User: The target is a gammaproteobacterial thiol:disulfide oxidoreductase: MIDLYYWPTANGLKVGILLEELGLQYRIVPINIRQGEQHDPGFLKISANGRIPAIVDHAPVDDIPPITLFEPGAILNYLAAKEGRFLSLGEKRHQVQEWLFWQVGHITPYLSQLQHFREKAPEQLPYALSLLQQEAQRLYGVLDRRLSEVAYVAGEYSIADMAIFPWIQPDRQGIDLADYPRVRAWHKQMAARPTVLKAYAKGREIAANERSLALV

The starting binder is: GEEFDEDDVDDFLEEQAELMGIAFAHVDNDVKKEFKKKLKATDDKKEKVEILAKFLEENILPFLIEIGMSEEEAIKKIESFIKLYEEEN

Co-folded model of the target and the binder:
């Protein structure tokens, strides 16, 4: 049994997608970040960084005590390794790792800050916005060029695709998806997966249960 | 400002990596710009709902069907989204 401490954000959905792809039994424990629940002392014992997602695996391999993990990249690696799926084999495994770390180290931090300054900053900072916008365009270009060579970002469908997909939010990022046709095609392919549709539907249910303003 | 403005439809459609937001990402930018312009040109809530409904039917519904949703499910999802928009505005 996996407990998933969760809110339907791009980072939460990475893990939601993998759990559906693996067909694992899991229970969602909502952490309503719009109400500040990520700051609760009980949650901080599970996620030292005070962020979702986090998991508790009550049944790790080899009958060891429950494992508590935070950081979506670490969670993806842990679950995929435990189940022996979506990590590829041999030389292709290091490609899964490099694209996963590219997502975690470049996509998440730069696109989240871009979205913050576009949507929430108390004043507009044109230089900062220009820098972050240029980096977003560069990162989309890197992904588009890679997807011109392979069907999935690390060759085979993997946790790297699951990590990147929820972060492709071009309207929030000032990106015209028409400029990146391979990202556009790959993004549609990912959206058509029944497991992705199911993960997003569960996220919508959680948000709707917790608040009246959540999207369906 | 602290009050909702006419750009809240963008946030509502794009929020939280929602499936409707995924569909919106695949609509041509010129079509989205015209949609947003029409919404900003009126203060009438009923007219805004009609503009939204037309946009969803013409642009979002085809995408939802294309990615494997049945026509019945896609229509229900669009109707639920419009109802939620009406309740919040």
């Amino acid at each position: 049994m996996i407990d998933l401490y969760y809110w339907p954000t791009a980072n939460g959905l990475k893990v939601g997608i993998l759990l559906e792809e693996l067909g694992l039994q899991y229970r969602i424990v909502p952490i309503n970040i719009r109400q500040g629940e990520q700051h609760d002392p009980g949650f901080l014992k599970i996620s030292a960084n005070g962020r979702i997602p986090a998991i508790v695996d009550h049944a790790p391999v080899d009958d060891i005590p429950p494992i508590t993990l935070f950081e979506p990249g670490a969670i993806l690696n842990y679950l995929a390794a435990k189940e022996g799926r979506f990590l590829s084999l041999g030389e292709k495994r290091h490609q899964v790792q490099e694209w996963l770390f590219w997502q975690v180290g470049h996509i998440t931090p730069y696109l989240s800050q871009l979205q913050h300054f576009r949507e929430k900053a108390p004043e507009q900072l044109p230089y900062a916005l220009s820098l972050l916008q240029q980096e977003a365009q560069r990162l989309y270009g890197v992904l588009d060029r890679r997807l011109s060579e392979v069907a999935y970002v690390a060759g085979e469908y993997s946790i790297a695709d699951m990590a990147i997909f929820p972060w492709i939010q071009p309207d929030r990022q000032g990106i015209d998806l028409a400029d990146y046709p391979r990202v556009r095609a790959w993004h549609k392919q990912m959206a058509a997966r029944p497991t992705v549709l199911k993960a997003y539907a569960k996220g919508r249910e959680i948000a709707a249960n917790e608040r009246s303003l959540a999207l369906v | 400002g602290e009050e909702f403005d006419e750009d809240d439809v963008d946030d509502f459609l794009e929020e939280q990596a929602e499936l409707m937001g995924i569909a919106f990402a695949h609509v041509d930018n010129d079509v989205k710009k015209e949609f947003k312009k029409k919404l900003k040109a009126t203060d009438d809530k009923k007219e805004k709902v009609e503009i939204l409904a037309k946009f969803l039917e013409e642009n979002i519904l085809p995408f939802l069907i294309e990615i494997g949703m049945s026509e019945e499910e896609a229509i229900k999802k669009i109707e639920s989204f419009i109802k939620l928009y009406e309740e919040e505005n």

Model: The structures and binding effects that follow, however plausible, are predicted rather than measured.

User: In the binder, Phe63 rests on target Lys188, while Leu13 and Phe81 make no steady contact. Does mutating leucine 13 to methionine, phenylalanine 63 to glutamine and phenylalanine 81 to methionine compromise binding?

Model: Yes, severely, by prediction. The binder shifts and Met13 reaches target Trp167, but Gln63 only grazes Lys188. Losing the ring against that lysine's hydrocarbon stem may contribute. The starting design remains the template.

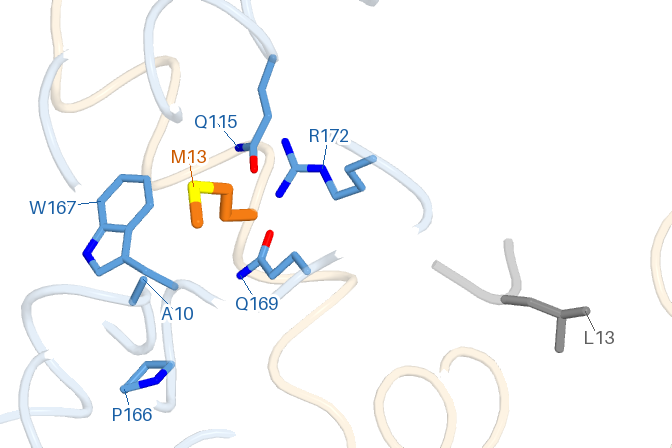
Leucine 13 to methionine near target Trp167, with the old binder overlaid on the new pose; old side chains are gray, new ones orange and target residues blue. Only one of the repeated predictions is pictured each time, with dashes for its possible hydrogen bonds; the description keeps to bonds found in a majority of the models.

User: Ala25 sits on target Pro170, and Phe12 has no steady partner. Is phenylalanine 12 to aspartate, alanine 25 to glutamine and phenylalanine 63 to tryptophan an improvement or a regression?

Model: A predicted regression. Trp63 keeps target Lys188 and Gln25 spreads across Gln169 to Asp171, but Asp12 lies near Glu119, probably repelling it. Binder Ile22 also loses target His187.

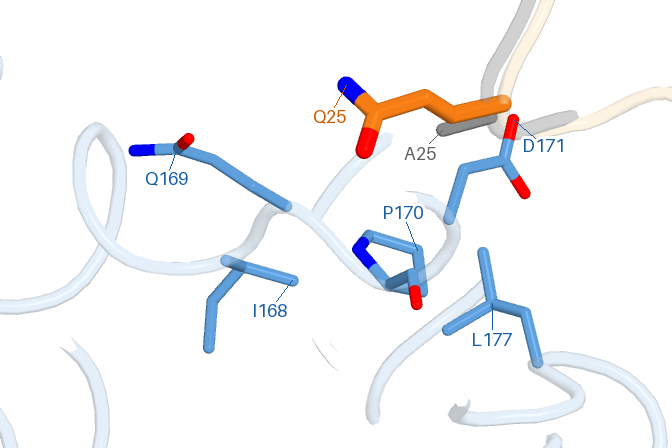
Alanine 25 to glutamine beside target Gln169, Pro170 and Asp171.

User: Glu18 forms a salt bridge with target Arg204, Ile22 nestles against Phe165, His187 and Tyr200, and Glu88 is free. Would I regret ordering glutamate 18 to leucine, isoleucine 22 to tyrosine and glutamate 88 to glutamine?

Model: Probably; predicted binding gets much worse. Leu18 trades the bridge for contact with target Gln169, Tyr22 loses Phe165, and binder Leu19 leaves target Leu197. Tyrosine may be too bulky for this aromatic patch.

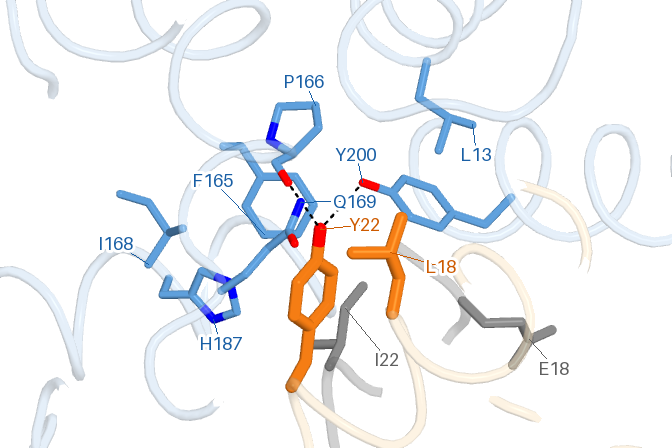
Isoleucine 22 to tyrosine and glutamate 18 to leucine, with target Phe165, Gln169, His187 and Tyr200.

User: Ile67 touches target Ala191 and Ala192, Lys77 lies near Arg204, and Ala25 meets Pro170. What are alanine 25 to leucine, isoleucine 67 to valine and lysine 77 to arginine likely to do to binding?

Model: Likely diminish it greatly. Val67 keeps its partners and Arg77 still faces a like charge. Leu25 adds target Asp171, but Ile22 loses Phe165 and His187, suggesting that bulk at 25 displaces their shared helix.

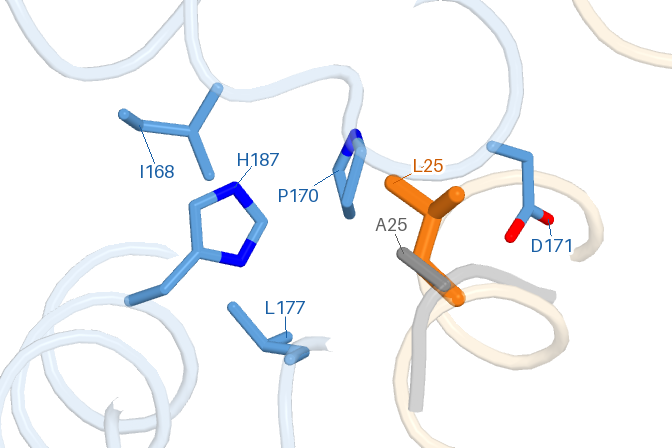
Alanine 25 to leucine beside target Pro170 and Asp171.

User: Leu19 contacts target Leu197, Ile22 the aromatic patch, and Lys77 neighbors Arg204. Do leucine 19 to phenylalanine, isoleucine 22 to valine and lysine 77 to leucine compromise binding?

Model: No, they are a predicted improvement, and all enter the template. Phe19 spans target Ala191, Leu197 and Tyr200, Val22 keeps the aromatic contacts, and Leu77 leans on Arg204. Broader hydrophobic packing and less repulsion plausibly outweigh the loss of Glu18's salt bridge.

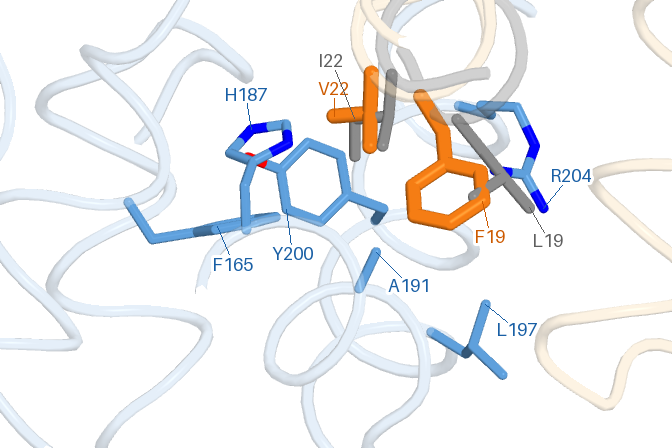
Isoleucine 22 to valine and leucine 19 to phenylalanine, with target Phe165, His187, Leu197 and Tyr200.

User: Asp28 brushes target Arg184, Glu66 pairs with Lys188, and Glu88 now pairs with Arg211. Is aspartate 28 to glutamate, glutamate 66 to methionine and glutamate 88 to isoleucine an improvement or a regression?

Model: A regression, as modelled. Glu28 bridges to target Arg184, but Met66 touches Lys188 without complementing its charge, and Ile88 lets go of Arg211. The lost charge pairs may matter more than those gained.

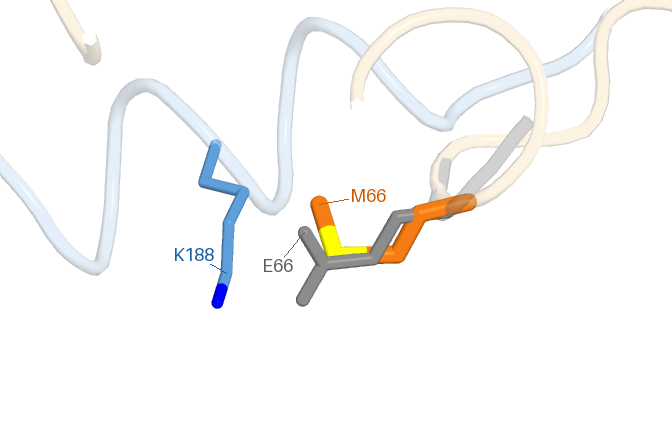
Glutamate 66 to methionine beside target Lys188.

User: Glu15 pairs with target Arg34 and Lys32 with Asp171, to which Ala25's backbone also hydrogen-bonds. Would I regret glutamate 15 to tryptophan, alanine 25 to arginine and lysine 32 to phenylalanine?

Model: Probably; expected binding falls sharply. Arg25 takes over the bridge to target Asp171, but neither new aromatic finds a steady partner. These charged sites seem to favor opposite charges over rings.

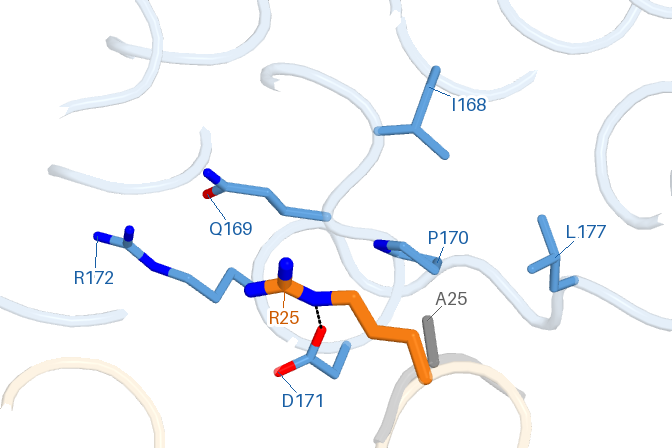
Alanine 25 to arginine beside target Gln169, Pro170 and Asp171.

User: Val22 sits on the target's aromatic patch, Lys32 on Asp171 and Leu77 on Arg204. What are valine 22 to methionine, lysine 32 to threonine and leucine 77 to serine likely to do?

Model: Likely weaken binding drastically. No reliable pose emerges, so new contacts are unknown. Threonine cannot form the salt bridge and serine offers little packing, but the cause is unresolved.

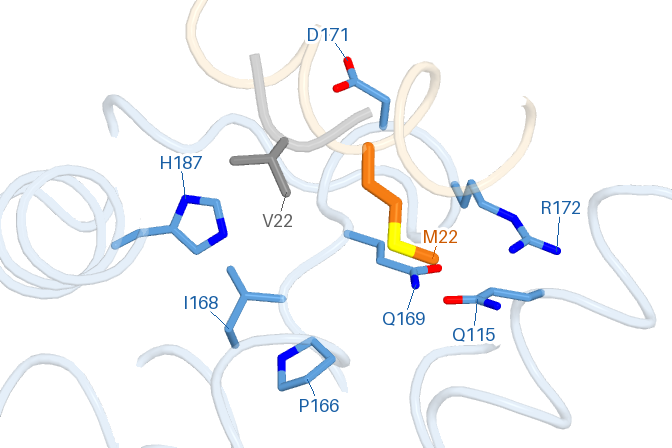
Valine 22 to methionine, overlaid on the template's pose near target Pro166, Ile168 and His187.

User: Glu14 touches target Arg172 near Glu119, Phe63 covers Lys188, and Glu87 skims Arg211. Do glutamate 14 to lysine, phenylalanine 63 to histidine and glutamate 87 to leucine compromise binding?

Model: Yes, heavily in the prediction, which cannot place the binder with confidence. Every variant replacing Phe63 fares worse, making it a suspect, though it never changes alone.

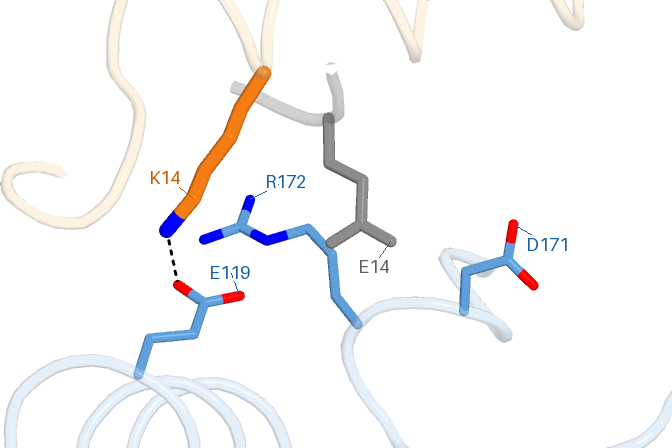
Glutamate 14 to lysine, with target Glu119 and Arg172.

User: Returning to Glu14 by target Arg172, Val22 on the aromatics and Leu77 on Arg204, is glutamate 14 to tyrosine, valine 22 to asparagine and leucine 77 to tyrosine an improvement or a regression?

Model: A large predicted regression, again without a trustworthy pose. Asparagine's polar amide may suit the aromatic patch poorly, though either tyrosine could also contribute.

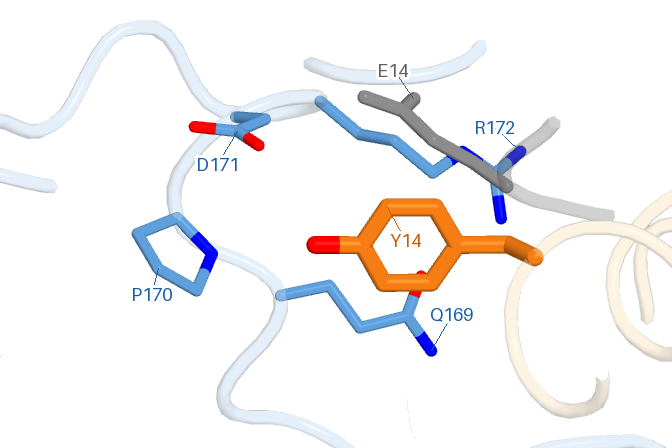
Glutamate 14 to tyrosine near target Asp171 and Arg172.

User: Ala25 adjoins target Pro170, Glu66 pairs with Lys188, and Leu84 grazes Arg211. Would I regret alanine 25 to leucine, glutamate 66 to arginine and leucine 84 to phenylalanine?

Model: Probably; computed binding is far poorer and the pose uncertain. Arg66 would put a positive charge beside target Lys188, and Leu25 may crowd Pro170.

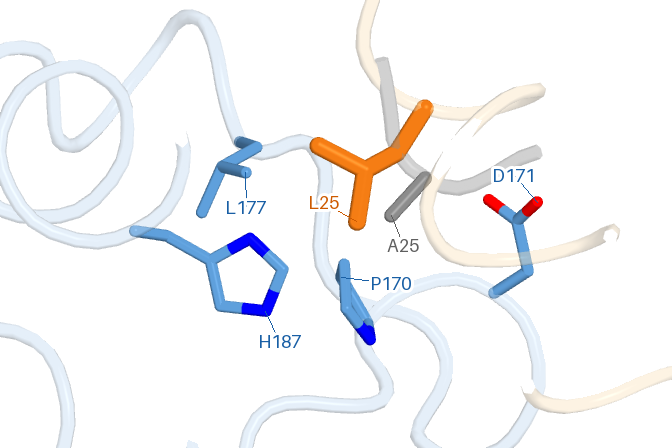
Alanine 25 to leucine near target Pro170 and His187.

User: Glu14 lies by target Glu119 and Arg172, Glu18 now touches target Leu13 and Tyr200, and Phe24 meets Asp171. What are glutamate 14 to arginine, glutamate 18 to proline and phenylalanine 24 to methionine likely to do?

Model: Likely enhance binding, and this becomes the template. Arg14 bridges to target Glu119 despite neighboring Arg172, Pro18 fits against Pro8, Tyr200 and Arg204, and Met24 scarcely reaches Asp171. Binder Glu73 also pairs with target Arg204. The new bridges and proline's compact ring may all help, but the Lys14 variant suggests that positive charge there is no guarantee.

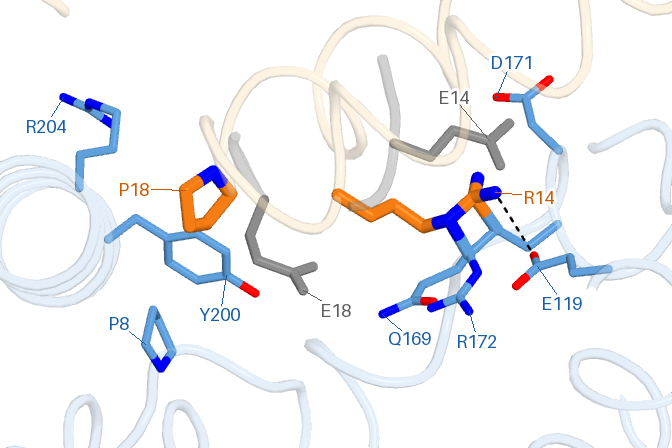
Glutamate 18 to proline and glutamate 14 to arginine, with target Pro8, Glu119, Arg172, Tyr200 and Arg204.

User: Phe4, Asp8 and Ile75 have no steady target partners. Do phenylalanine 4 to leucine, aspartate 8 to serine and isoleucine 75 to lysine compromise binding?

Model: No, predicted binding roughly matches the template, which stays. The replacements also remain clear of the target, presumably explaining the tolerance.

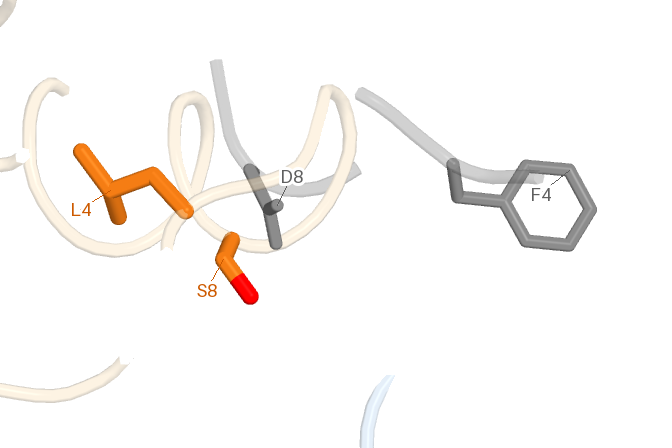
Phenylalanine 4 to leucine and aspartate 8 to serine, with the old binder overlaid on the new pose and no target residue nearby.

User: Glu3, Val31 and, in this template, Glu88 also lack steady contacts. Is glutamate 3 to lysine, valine 31 to alanine and glutamate 88 to leucine an improvement or a regression?

Model: Neither; it is predicted to perform on par, so the template is kept. None of the three engages the target, and a new bridge from binder Asp11 to target Lys120 brings no evident gain.

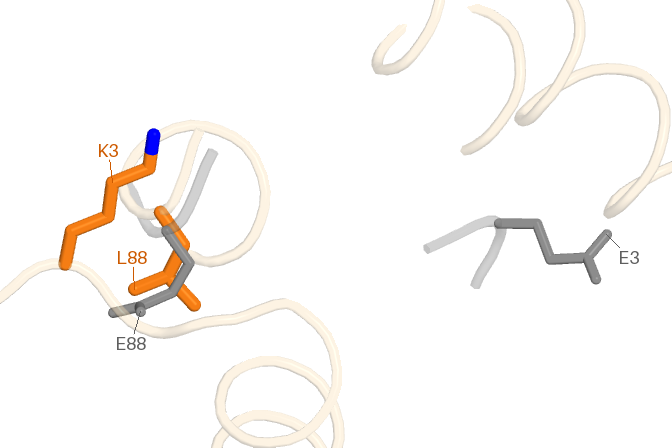
Glutamate 3 to lysine and glutamate 88 to leucine, with the old binder overlaid on the new pose and no target residue nearby.

User: Arg14 pairs with target Glu119, Ala25 touches Pro170, and Leu77 touches Arg204. Would I regret arginine 14 to glutamine, alanine 25 to methionine and leucine 77 to lysine?

Model: Probably; predicted binding drops steeply. Met25 reaches target Ile168 through Pro170, but Gln14 loses the bridge, and both Lys77 and Glu73 disengage from Arg204. Crowding and poorer charge matching are plausible causes.

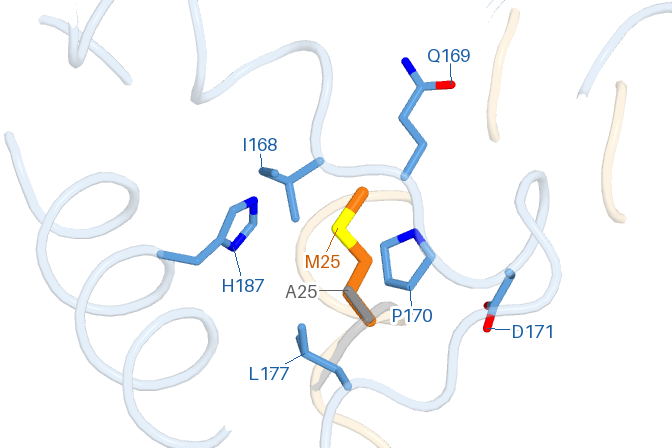
Alanine 25 to methionine beside target Ile168, Gln169 and Pro170.

User: Which design comes out best, and what does this target want?

Model: The best predicted binder adds Arg14, Pro18, Phe19, Val22, Met24 and Leu77 to the starting design: GEEFDEDDVDDFLREQAPFMGVAMAHVDNDVKKEFKKKLKATDDKKEKVEILAKFLEENILPFLIEIGMSEEEAIKLIESFIKLYEEEN

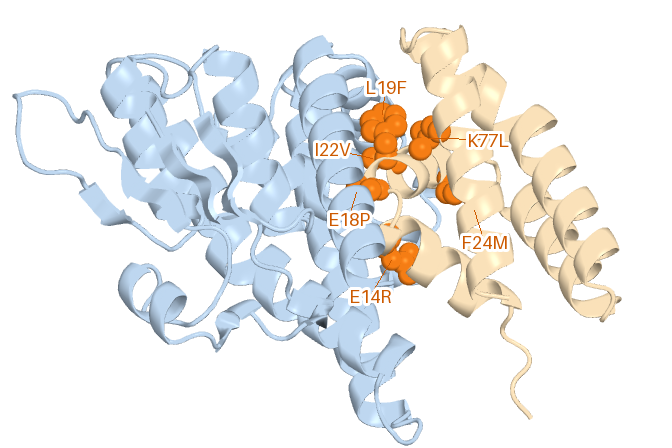
The final complex, with the target pale blue, the binder pale orange and mutated side chains as orange spheres.

The predictions favor a snug hydrophobic center: binder Pro18 and Phe19 around target Tyr200, a compact branched residue at 22 against Phe165 and His187, and small Ala25 at Pro170. Alongside, binder His26 hydrogen-bonds to target His187, Phe63 covers Lys188, Ile67 meets Ala191 and Ala192, and Leu77 rests on Arg204.

Around that center they favor opposite charges, pairing binder Arg14, Glu15, Lys32, Glu66 and Glu73 with target Glu119, Arg34, Asp171, Lys188 and Arg204, respectively. They disfavor bulk at 25, large or polar residues at 22, positive charge at 66 or 77, and replacing Phe63. Because mutations always come in groups, each preference is an inference.